Mutations at the interface between a nanobody and an HPr family phosphocarrier protein

Target, an HPr family phosphocarrier protein from Candidatus Borkfalkia: MDKATFVYQKDTYNAYDAQRIVFEASKYKSEIIFEDGSKRGNAKSIIGLLSMKFLKGDEYTVRAEGPDSRAASRAIADFVSKL

Starting nanobody: QVQLQESGGGLVQPGSSLRLSCAASGFTFSDEPMHWVRQAPGKGPEWVSIISGKGDMKNYATSVKGRFSISRDNPSKTLYLQMNSLRPEDSAVYYCARLKEDVPVYSDNIFDYLYRGQGTQVTVSS

The predicted pose of the binder on its target:
Amino acid sequence: MDKATFVYQKDTYNAYDAQRIVFEASKYKSEIIFEDGSKRGNAKSIIGLLSMKFLKGDEYTVRAEGPDSRAASRAIADFVSKL
Amino acid sequence: QVQLQESGGGLVQPGSSLRLSCAASGFTFSDEPMHWVRQAPGKGPEWVSIISGKGDMKNYATSVKGRFSISRDNPSKTLYLQMNSLRPEDSAVYYCARLKEDVPVYSDNIFDYLYRGQGTQVTVSS
């Protein structure tokens, strides 16, 4: 299992952003989960990403488990931080 | 005007296959990722699958992975869902869908973010 953190930096989190995250996460074989304290969202599920409701300035964790988990957690954290 | 029209649903036995179609108009189909979403009576909407505009990236809900296949034919502006090894729990109204632009995330209901058609009923019963 591998983890990375990021601070969400975009002013607004919209549904198109969630769609972009699904496609980026789908490049990896690992399971990828966003975490915000007790809230968790599957990065490969549009419903999971809509539930995260990312806010500018808040810190989130990307947790990955699988054969490419280190690359996945770092790439997704970086991708979402640069939206 | 975004317009989506689903077809191909029906009543089938468990283990059967169905192919759903969706005719799209009113937007540049090849530019837009497309989704299948379903809703069973008394349940919330369930995302089923996504395909990129080019068709080169696809993903599926865990519940359907390995059984369902999403595809598109961009020249004919048609989205497809091939459903194999159907189970009673797959019974739902199936919607072809595209995300609306610039809608801030505020709701857990995916239908609040989608253009969708009238839906096509799939019923899997012995």

The site comprised target residues from Tyr13 to Lys27 and from Lys44 to Lys53, mostly in helices. Numbering is sequential along each chain and follows no antibody scheme. All structures, and the binding outcomes judged from their interfaces, were computed rather than measured. Each variant was built from and compared with the best binder so far, called the template.

Variant 1 changed asparagine 59 to glycine, proline 104 to glutamine and tyrosine 113 to arginine. Asn59 had hydrogen-bonded to target Ser26, Pro104 had touched target Thr12, and Tyr113 had covered target Ala15 and Leu50. Against the template, predicted binding was about equivalent. Gly59 and Gln104 made only marginal contact, while Arg113 hydrogen-bonded to the backbone of target Leu50. Gains may have offset losses, and the template stayed.

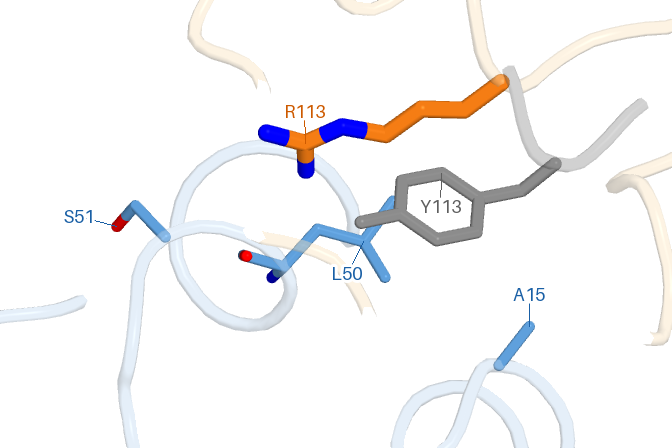
Tyrosine 113 to arginine, with the old side chain gray, the new one orange, and target Ala15, Leu50 and Ser51 blue. Only one of the repeated predictions is pictured each time, with dashes for its possible hydrogen bonds; a bond that most other predictions lack is treated as absent in the text.

Variant 2 changed leucine 99 to phenylalanine, tyrosine 106 to threonine and leucine 114 to isoleucine. Only Leu99 had been firmly engaged, against target Ala15, Tyr16 and Gln19. Predicted affinity remained near the template's baseline. Phe99 traded target Tyr16 for Ile46, possibly an even exchange, and the mutations were not kept.

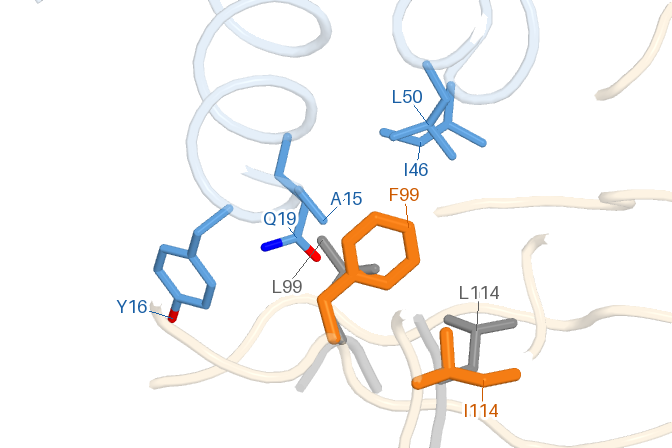
Leucine 99 to phenylalanine and leucine 114 to isoleucine, with target Ala15, Tyr16, Gln19, Ile46 and Leu50.

Variant 3 changed aspartate 102 to methionine, isoleucine 110 to methionine and tyrosine 113 to tryptophan, all in CDR3. Asp102 had grazed target Asn14, Ile110 had met target Ile46, Ile47 and Leu50, and Tyr113 target Ala15 and Leu50. The variant was flagged as probably looser than the template in the model. Met110 retained only target Ile47, and Trp113 only target Leu50. The loop also lost its backbone hydrogen bonds to target Tyr13 and Ala15, suggesting that the new side chains had unseated it.

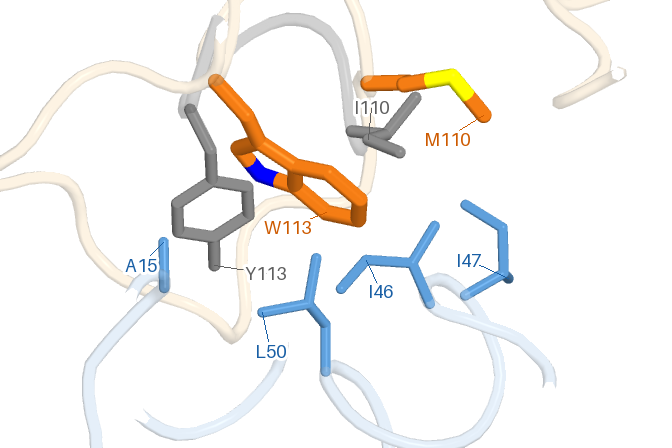
Tyrosine 113 to tryptophan and isoleucine 110 to methionine, with target Ala15, Ile46, Ile47 and Leu50.

Variant 4 changed histidine 35 to tyrosine in CDR1, isoleucine 50 to leucine in CDR2 and leucine 99 to valine in CDR3. His35 had hydrogen-bonded to target Gln19, Ile50 had touched target Val22 and Phe23, and Leu99 target Ala15, Tyr16 and Gln19. The predicted effect on binding was favorable, and this became the template. Tyr35 kept the hydrogen bond and lay against target Gln19, Phe23 and Ile46. Val99 added target Ile46, while binder Leu50 kept only target Phe23. The larger ring plausibly bridged the target helices better, although the mutations were not separated here.

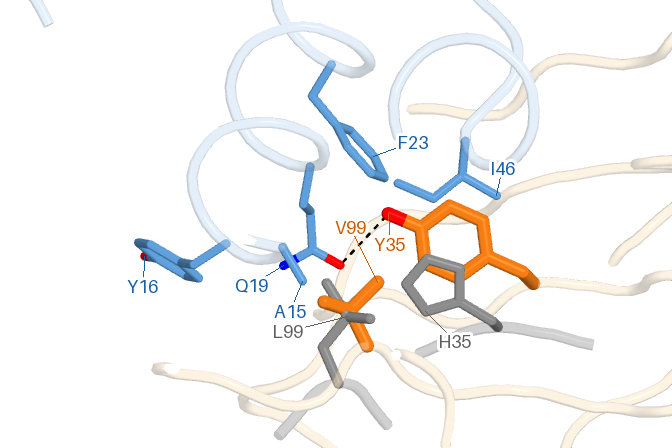
Leucine 99 to valine and histidine 35 to tyrosine, with target Ala15, Tyr16, Gln19, Phe23 and Ile46.

Variant 5 changed asparagine 59 to tyrosine in CDR2, where Asn59 now only brushed target Ser26 and Lys44. Bearing this mutation, the binder was predicted to bind less strongly. Tyr59 rested on target Ser26, but binder Tyr35 lost target Phe23 and binder Glu101 lost target Tyr16. Bulk at this edge may have disturbed packing elsewhere.

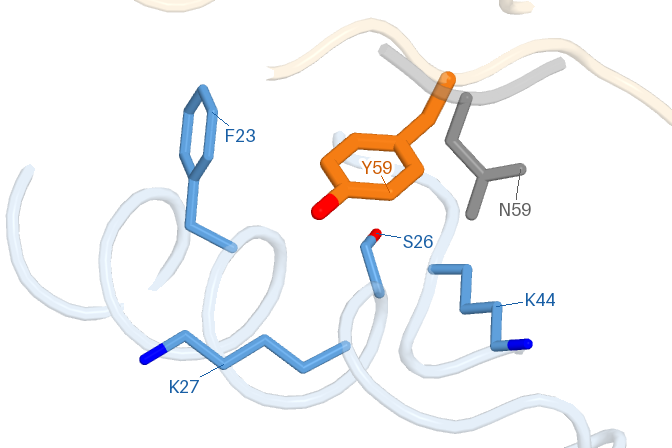
Asparagine 59 to tyrosine, with target Phe23, Ser26, Lys27 and Lys44.

Variant 6 changed glutamate 32 to tyrosine, tyrosine 35 to histidine and leucine 50 to isoleucine. Glu32 had no stable contact in this template, Tyr35 had spanned target Gln19, Phe23 and Ile46, and binder Leu50 had touched target Phe23. Modelled binding was weaker than the template's. Tyr32 found no partner, and His35 fell short of target Phe23. Ile50 regained target Val22, apparently without compensating.

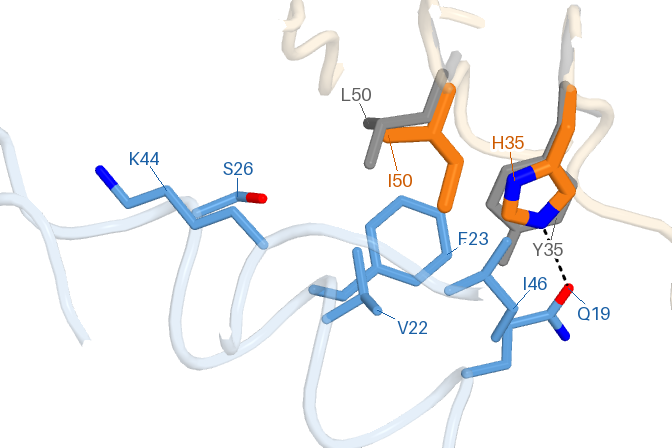
Tyrosine 35 to histidine and leucine 50 to isoleucine, with target Gln19, Val22, Phe23 and Ile46.

Variant 7 changed methionine 57 to arginine in CDR2, where Met57 had lain across target Phe23, Ser26 and Lys27. Expected affinity stayed around baseline, and the template was retained. Arg57 hydrogen-bonded to the backbone of target Phe23 but brought its positive charge close to target Lys27, and these effects may have cancelled.

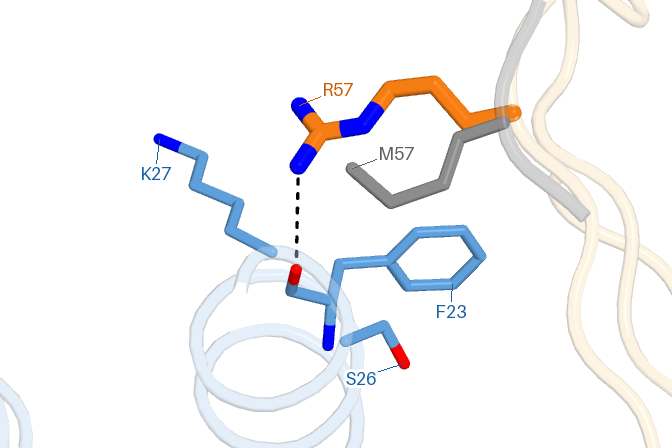
Methionine 57 to arginine, with target Phe23, Ser26 and Lys27.

Variant 8 changed asparagine 59 to glutamine, glutamate 101 to valine and aspartate 108 to tryptophan. Asn59 had skimmed target Ser26 and Lys44, Glu101 had leaned on target Tyr16, and Asp108 had formed a salt bridge with target Lys53. The prediction flagged probably looser binding. Gln59 hydrogen-bonded to target Ser26, but Val101 scarcely reached target Tyr16 and Trp108 made no lasting contact. The lost charge pair and reduced packing were both plausible causes.

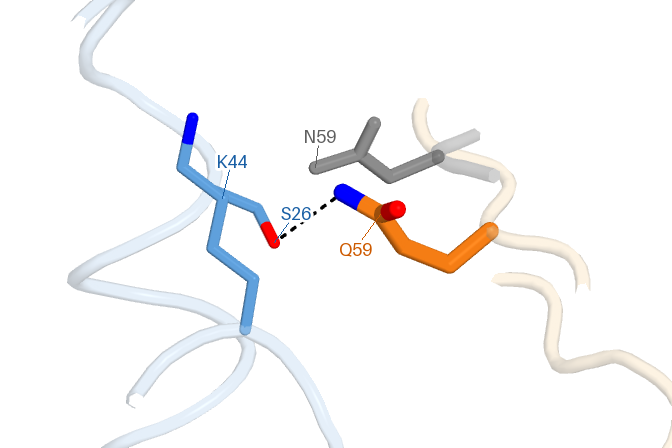
Asparagine 59 to glutamine, with target Ser26 and Lys44.

Variant 9 changed leucine 50 to isoleucine, valine 99 to phenylalanine and tyrosine 106 to valine. Binder Leu50 had touched target Phe23, Val99 had met target Ala15, Tyr16, Gln19 and Ile46, and Tyr106 had grazed target Lys53. The computed effect on binding was strongly unfavorable. Ile50 and Phe99 kept those partners, and Val106 made a backbone hydrogen bond with target Lys53. However, binder Tyr35, Val37 and Trp47 lost target Phe23, Ile47 and Lys44, respectively. Phe99 had been tolerated alongside His35 in variant 2, so it may have crowded the larger Tyr35.

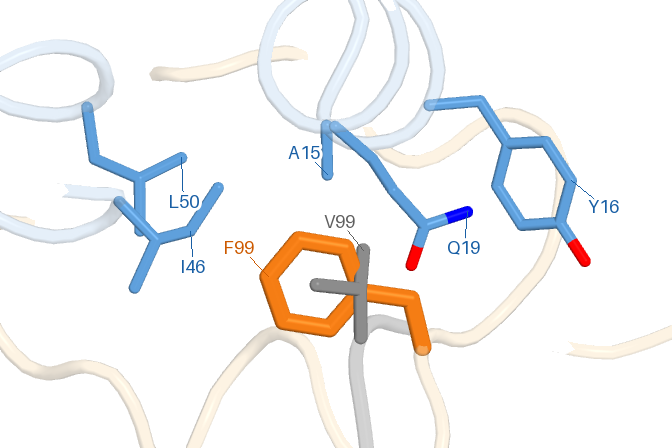
Valine 99 to phenylalanine, with target Ala15, Tyr16, Gln19, Ile46 and Leu50.

Variant 10 changed only tyrosine 35 to histidine, replacing the ring that contacted target Gln19, Phe23 and Ile46. With this mutation, the binder was expected to bind less strongly. His35 preserved the hydrogen bond to target Gln19 and contact with Ile46, but no longer packed against Gln19 or Phe23. This isolated a benefit of Tyr35, probably arising from its broader aromatic surface.

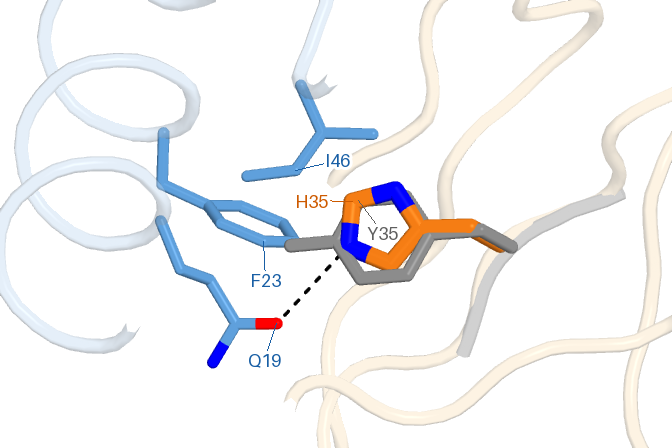
Tyrosine 35 to histidine, with target Gln19, Phe23 and Ile46.

Variant 11 changed tyrosine 35 to histidine, lysine 100 to asparagine and tyrosine 113 to phenylalanine. Tyr35 had the contacts just described, Lys100 had brushed target Ala15 and Tyr16, and Tyr113 had covered target Ala15 and Leu50. Relative to the template, predicted binding was weaker. His35 again lacked target Phe23, Asn100 only grazed target Ala15, and Phe113 kept just target Leu50. Histidine alone could have explained the decline.

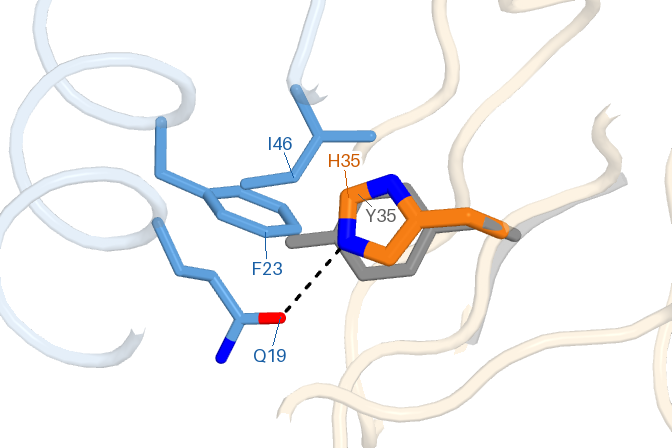
Tyrosine 35 to histidine in variant 11, with target Gln19, Phe23 and Ile46.

Variant 12 changed tyrosine 106 to asparagine, at a CDR3 position in glancing contact with target Lys53. The mutation raised predicted affinity above baseline and was carried into the template. Asn106 had no persistent target contact, and binder Ser52 drew back from target Phe23. The contacts did not explain the gain.

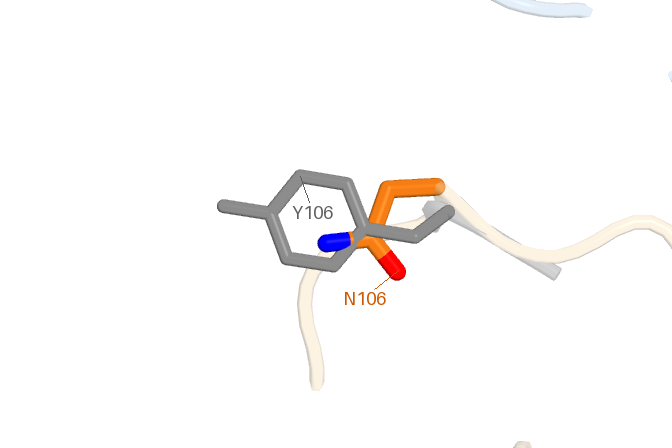
Tyrosine 106 to asparagine, with no target residue near enough to be drawn.

Variant 13 changed glutamate 32 to tyrosine, valine 105 to isoleucine and tyrosine 113 to lysine. In this template, Glu32 had hydrogen-bonded to target Tyr16. Val105 had paired with the backbone of target Tyr13 and touched target Tyr13, Asn14 and Leu50, while Tyr113 had covered target Ala15 and Leu50. The variant was flagged as probably tighter in the model and became the template. Ile105 added target Ala15, Lys113 kept only target Leu50, and Tyr32 was unengaged. Binder Glu101 gained a backbone hydrogen bond with target Tyr16, and binder Ile110 exchanged target Ile47 for Ser51. CDR3 may have seated more closely, but no single mutation could be credited.

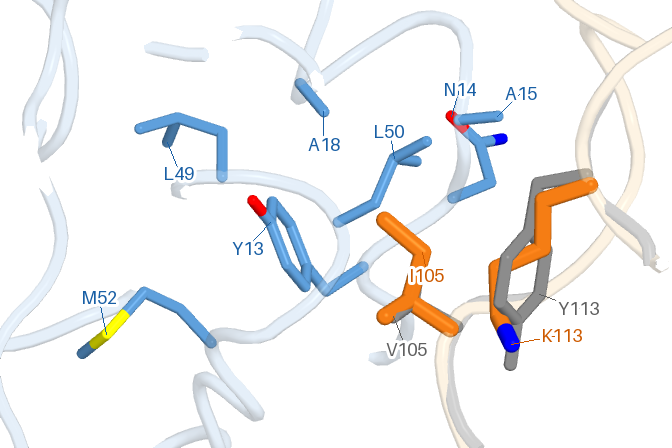
Valine 105 to isoleucine and tyrosine 113 to lysine, with target Tyr13, Asn14, Ala15 and Leu50.

Variant 14 changed leucine 50 to isoleucine, valine 103 to leucine and isoleucine 105 to valine. Binder Leu50 had touched target Phe23, while Val103 and Ile105 had paired with the target backbone at Ala15 and Tyr13. The modelled effect on binding was unfavorable. The new residues kept the same partners, but among other shifts, binder Tyr35 lost target Phe23 and binder Met57 lost target Lys27. Small differences in side-chain shape may have altered the fit.

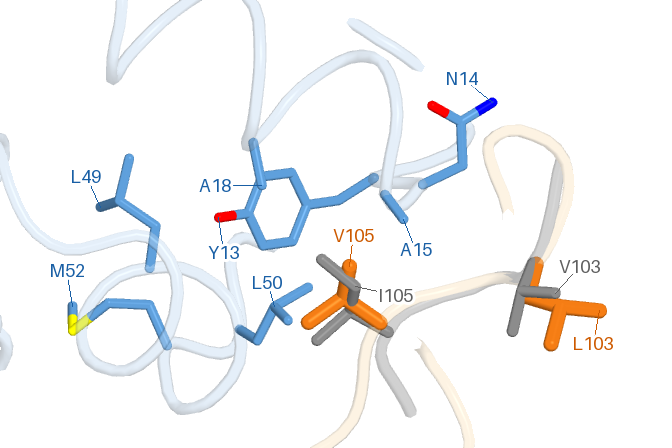
Isoleucine 105 to valine and valine 103 to leucine, with target Tyr13, Asn14, Ala15 and Leu50.

Variant 15 changed tyrosine 35 to histidine, leucine 50 to isoleucine and isoleucine 105 to valine. The first two had shared target Phe23, and Ile105 had lain along target Tyr13 to Ala15 and Leu50. Bearing these reversions, the binder was predicted to bind far less strongly. His35 lost target Phe23 and Val105 lost target Ala15. Their hydrogen bonds survived, which pointed to poorer packing as the cause.

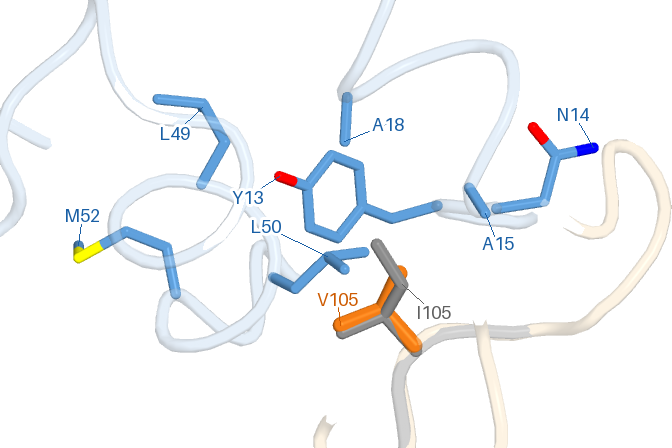
Isoleucine 105 to valine, with target Tyr13, Asn14, Ala15 and Leu50.

Variant 16 changed tyrosine 35 to histidine, asparagine 106 to valine and serine 107 to leucine. Tyr35 had spanned target Gln19, Phe23 and Ile46, Asn106 had been unengaged, and Ser107 had skimmed target Lys53. Computed binding was far weaker than the template's. His35 lost packing as before, Val106 made a backbone hydrogen bond with target Lys53, and Leu107 remained marginal. The drop exceeded that in variant 10, hinting that the CDR3 mutations added a cost.

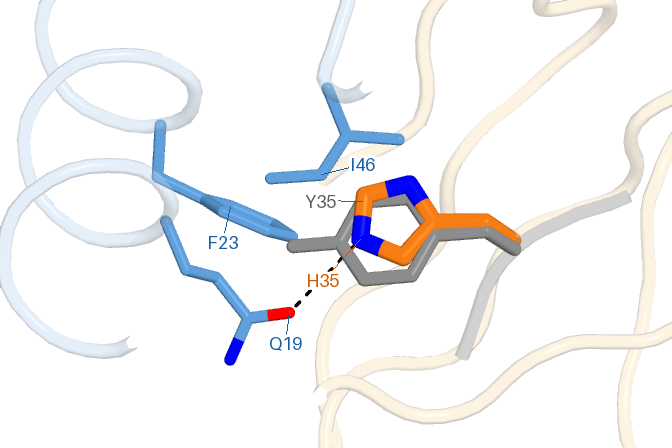
Tyrosine 35 to histidine in variant 16, with target Gln19, Phe23 and Ile46.

Variant 17 changed tyrosine 35 to threonine, serine 52 to methionine and isoleucine 105 to phenylalanine. Tyr35 had bridged the target helices, Ser52 had grazed target Phe23, and Ile105 had adjoined target Tyr13 to Ala15 and Leu50. The mutations lowered predicted affinity far below baseline. The binder could not be placed reliably, so its contacts were unknown. Threonine may have left a gap, or the larger residues may not have fitted.

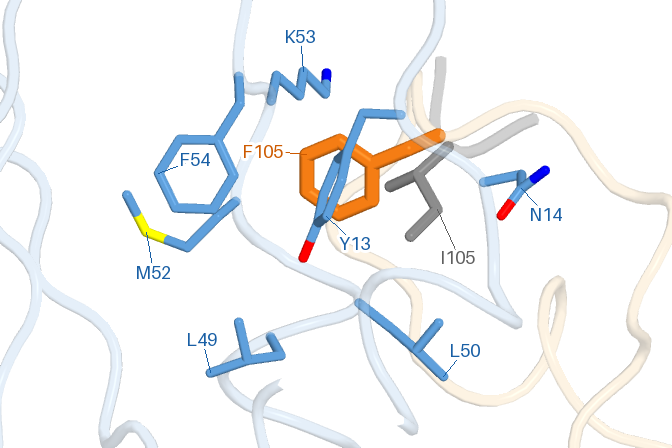
Isoleucine 105 to phenylalanine, overlaid on the template's pose, with target Tyr13, Asn14, Leu49, Leu50 and Lys53.

Variant 18 changed isoleucine 51 to valine in CDR2, where Ile51 had scarcely reached target Phe23. Its predicted binding was probably indistinguishable from that of the template, which was retained. Val51 was equally peripheral, so the missing methyl group presumably mattered little.

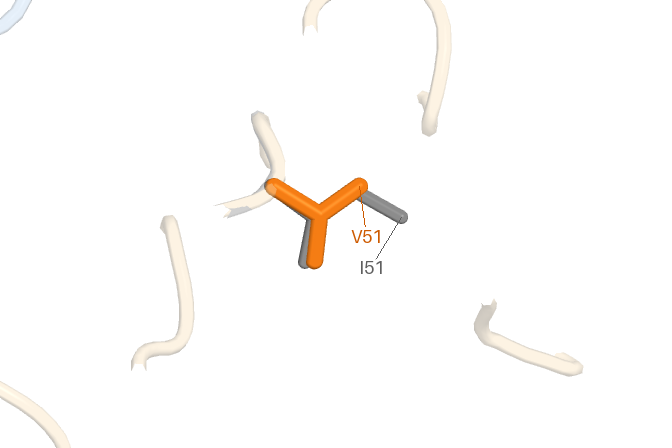
Isoleucine 51 to valine, with no target residue near enough to be drawn.

Variant 19 changed methionine 57 to arginine in the newer template, where Met57 still lay across target Phe23, Ser26 and Lys27. The expected effect on binding was neutral, and methionine was kept. Arg57 contacted only target Lys27. Together with variant 7, this suggested that the position tolerated either long, flexible side chain.

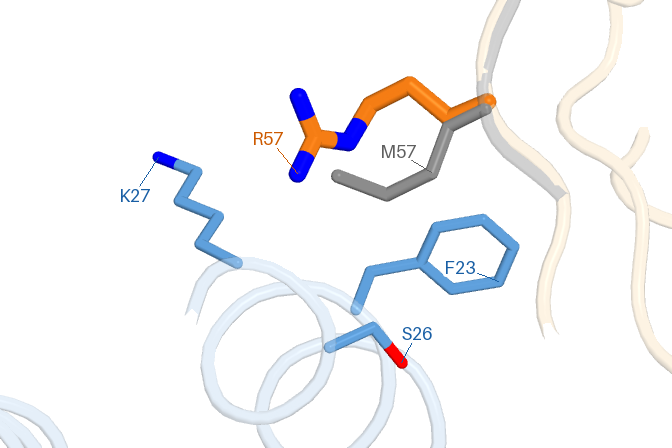
Methionine 57 to arginine in variant 19, with target Phe23, Ser26 and Lys27.

The best design overall was variant 13, which was predicted to bind far better than the starting nanobody. It carried Tyr32, Tyr35, Leu50, Val99, Ile105, Asn106 and Lys113.

Final sequence: QVQLQESGGGLVQPGSSLRLSCAASGFTFSDYPMYWVRQAPGKGPEWVSLISGKGDMKNYATSVKGRFSISRDNPSKTLYLQMNSLRPEDSAVYYCARVKEDVPINSDNIFDKLYRGQGTQVTVSS

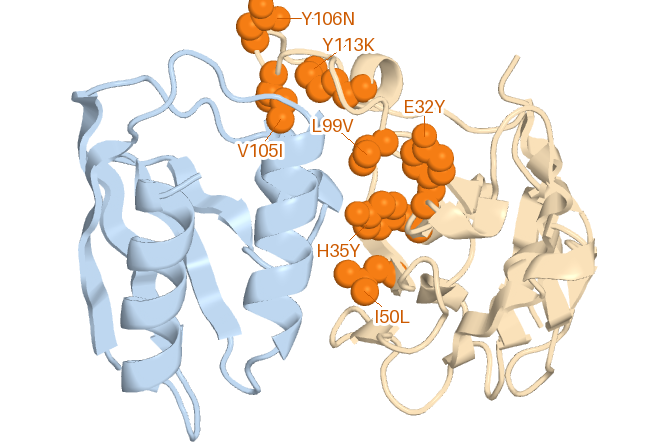
The final complex, with the target pale blue, the binder pale orange and the mutated side chains as orange spheres.

The predictions favored a binder that combined close packing across the target helices with backbone pairing along CDR3. The clearest preference was tyrosine at binder position 35, which hydrogen-bonded to target Gln19 while reaching Phe23 and Ile46. Around it, the best design used aliphatic side chains: Leu50 against target Phe23, Val99 against target Gln19 and Ile46, and Ile105 against target Tyr13 to Ala15 and Leu50, although none was tested alone. Binder residues 101, 103 and 105 paired with the target backbone, framework Val37 and Trp47 covered target Ile47, and binder Asp108 supplied a negative charge for target Lys53. Asparagine was favored over tyrosine at binder position 106 for no evident structural reason.

The predictions disfavored histidine at binder position 35 and tyrosine at 59. They also disfavored combinations that removed Asp108, placed phenylalanine at 105 or at 99 alongside Tyr35, put valine at 106, or paired Met110 with Trp113. An added hydrogen bond at the rim did not by itself signal better predicted binding, particularly where central packing was lost.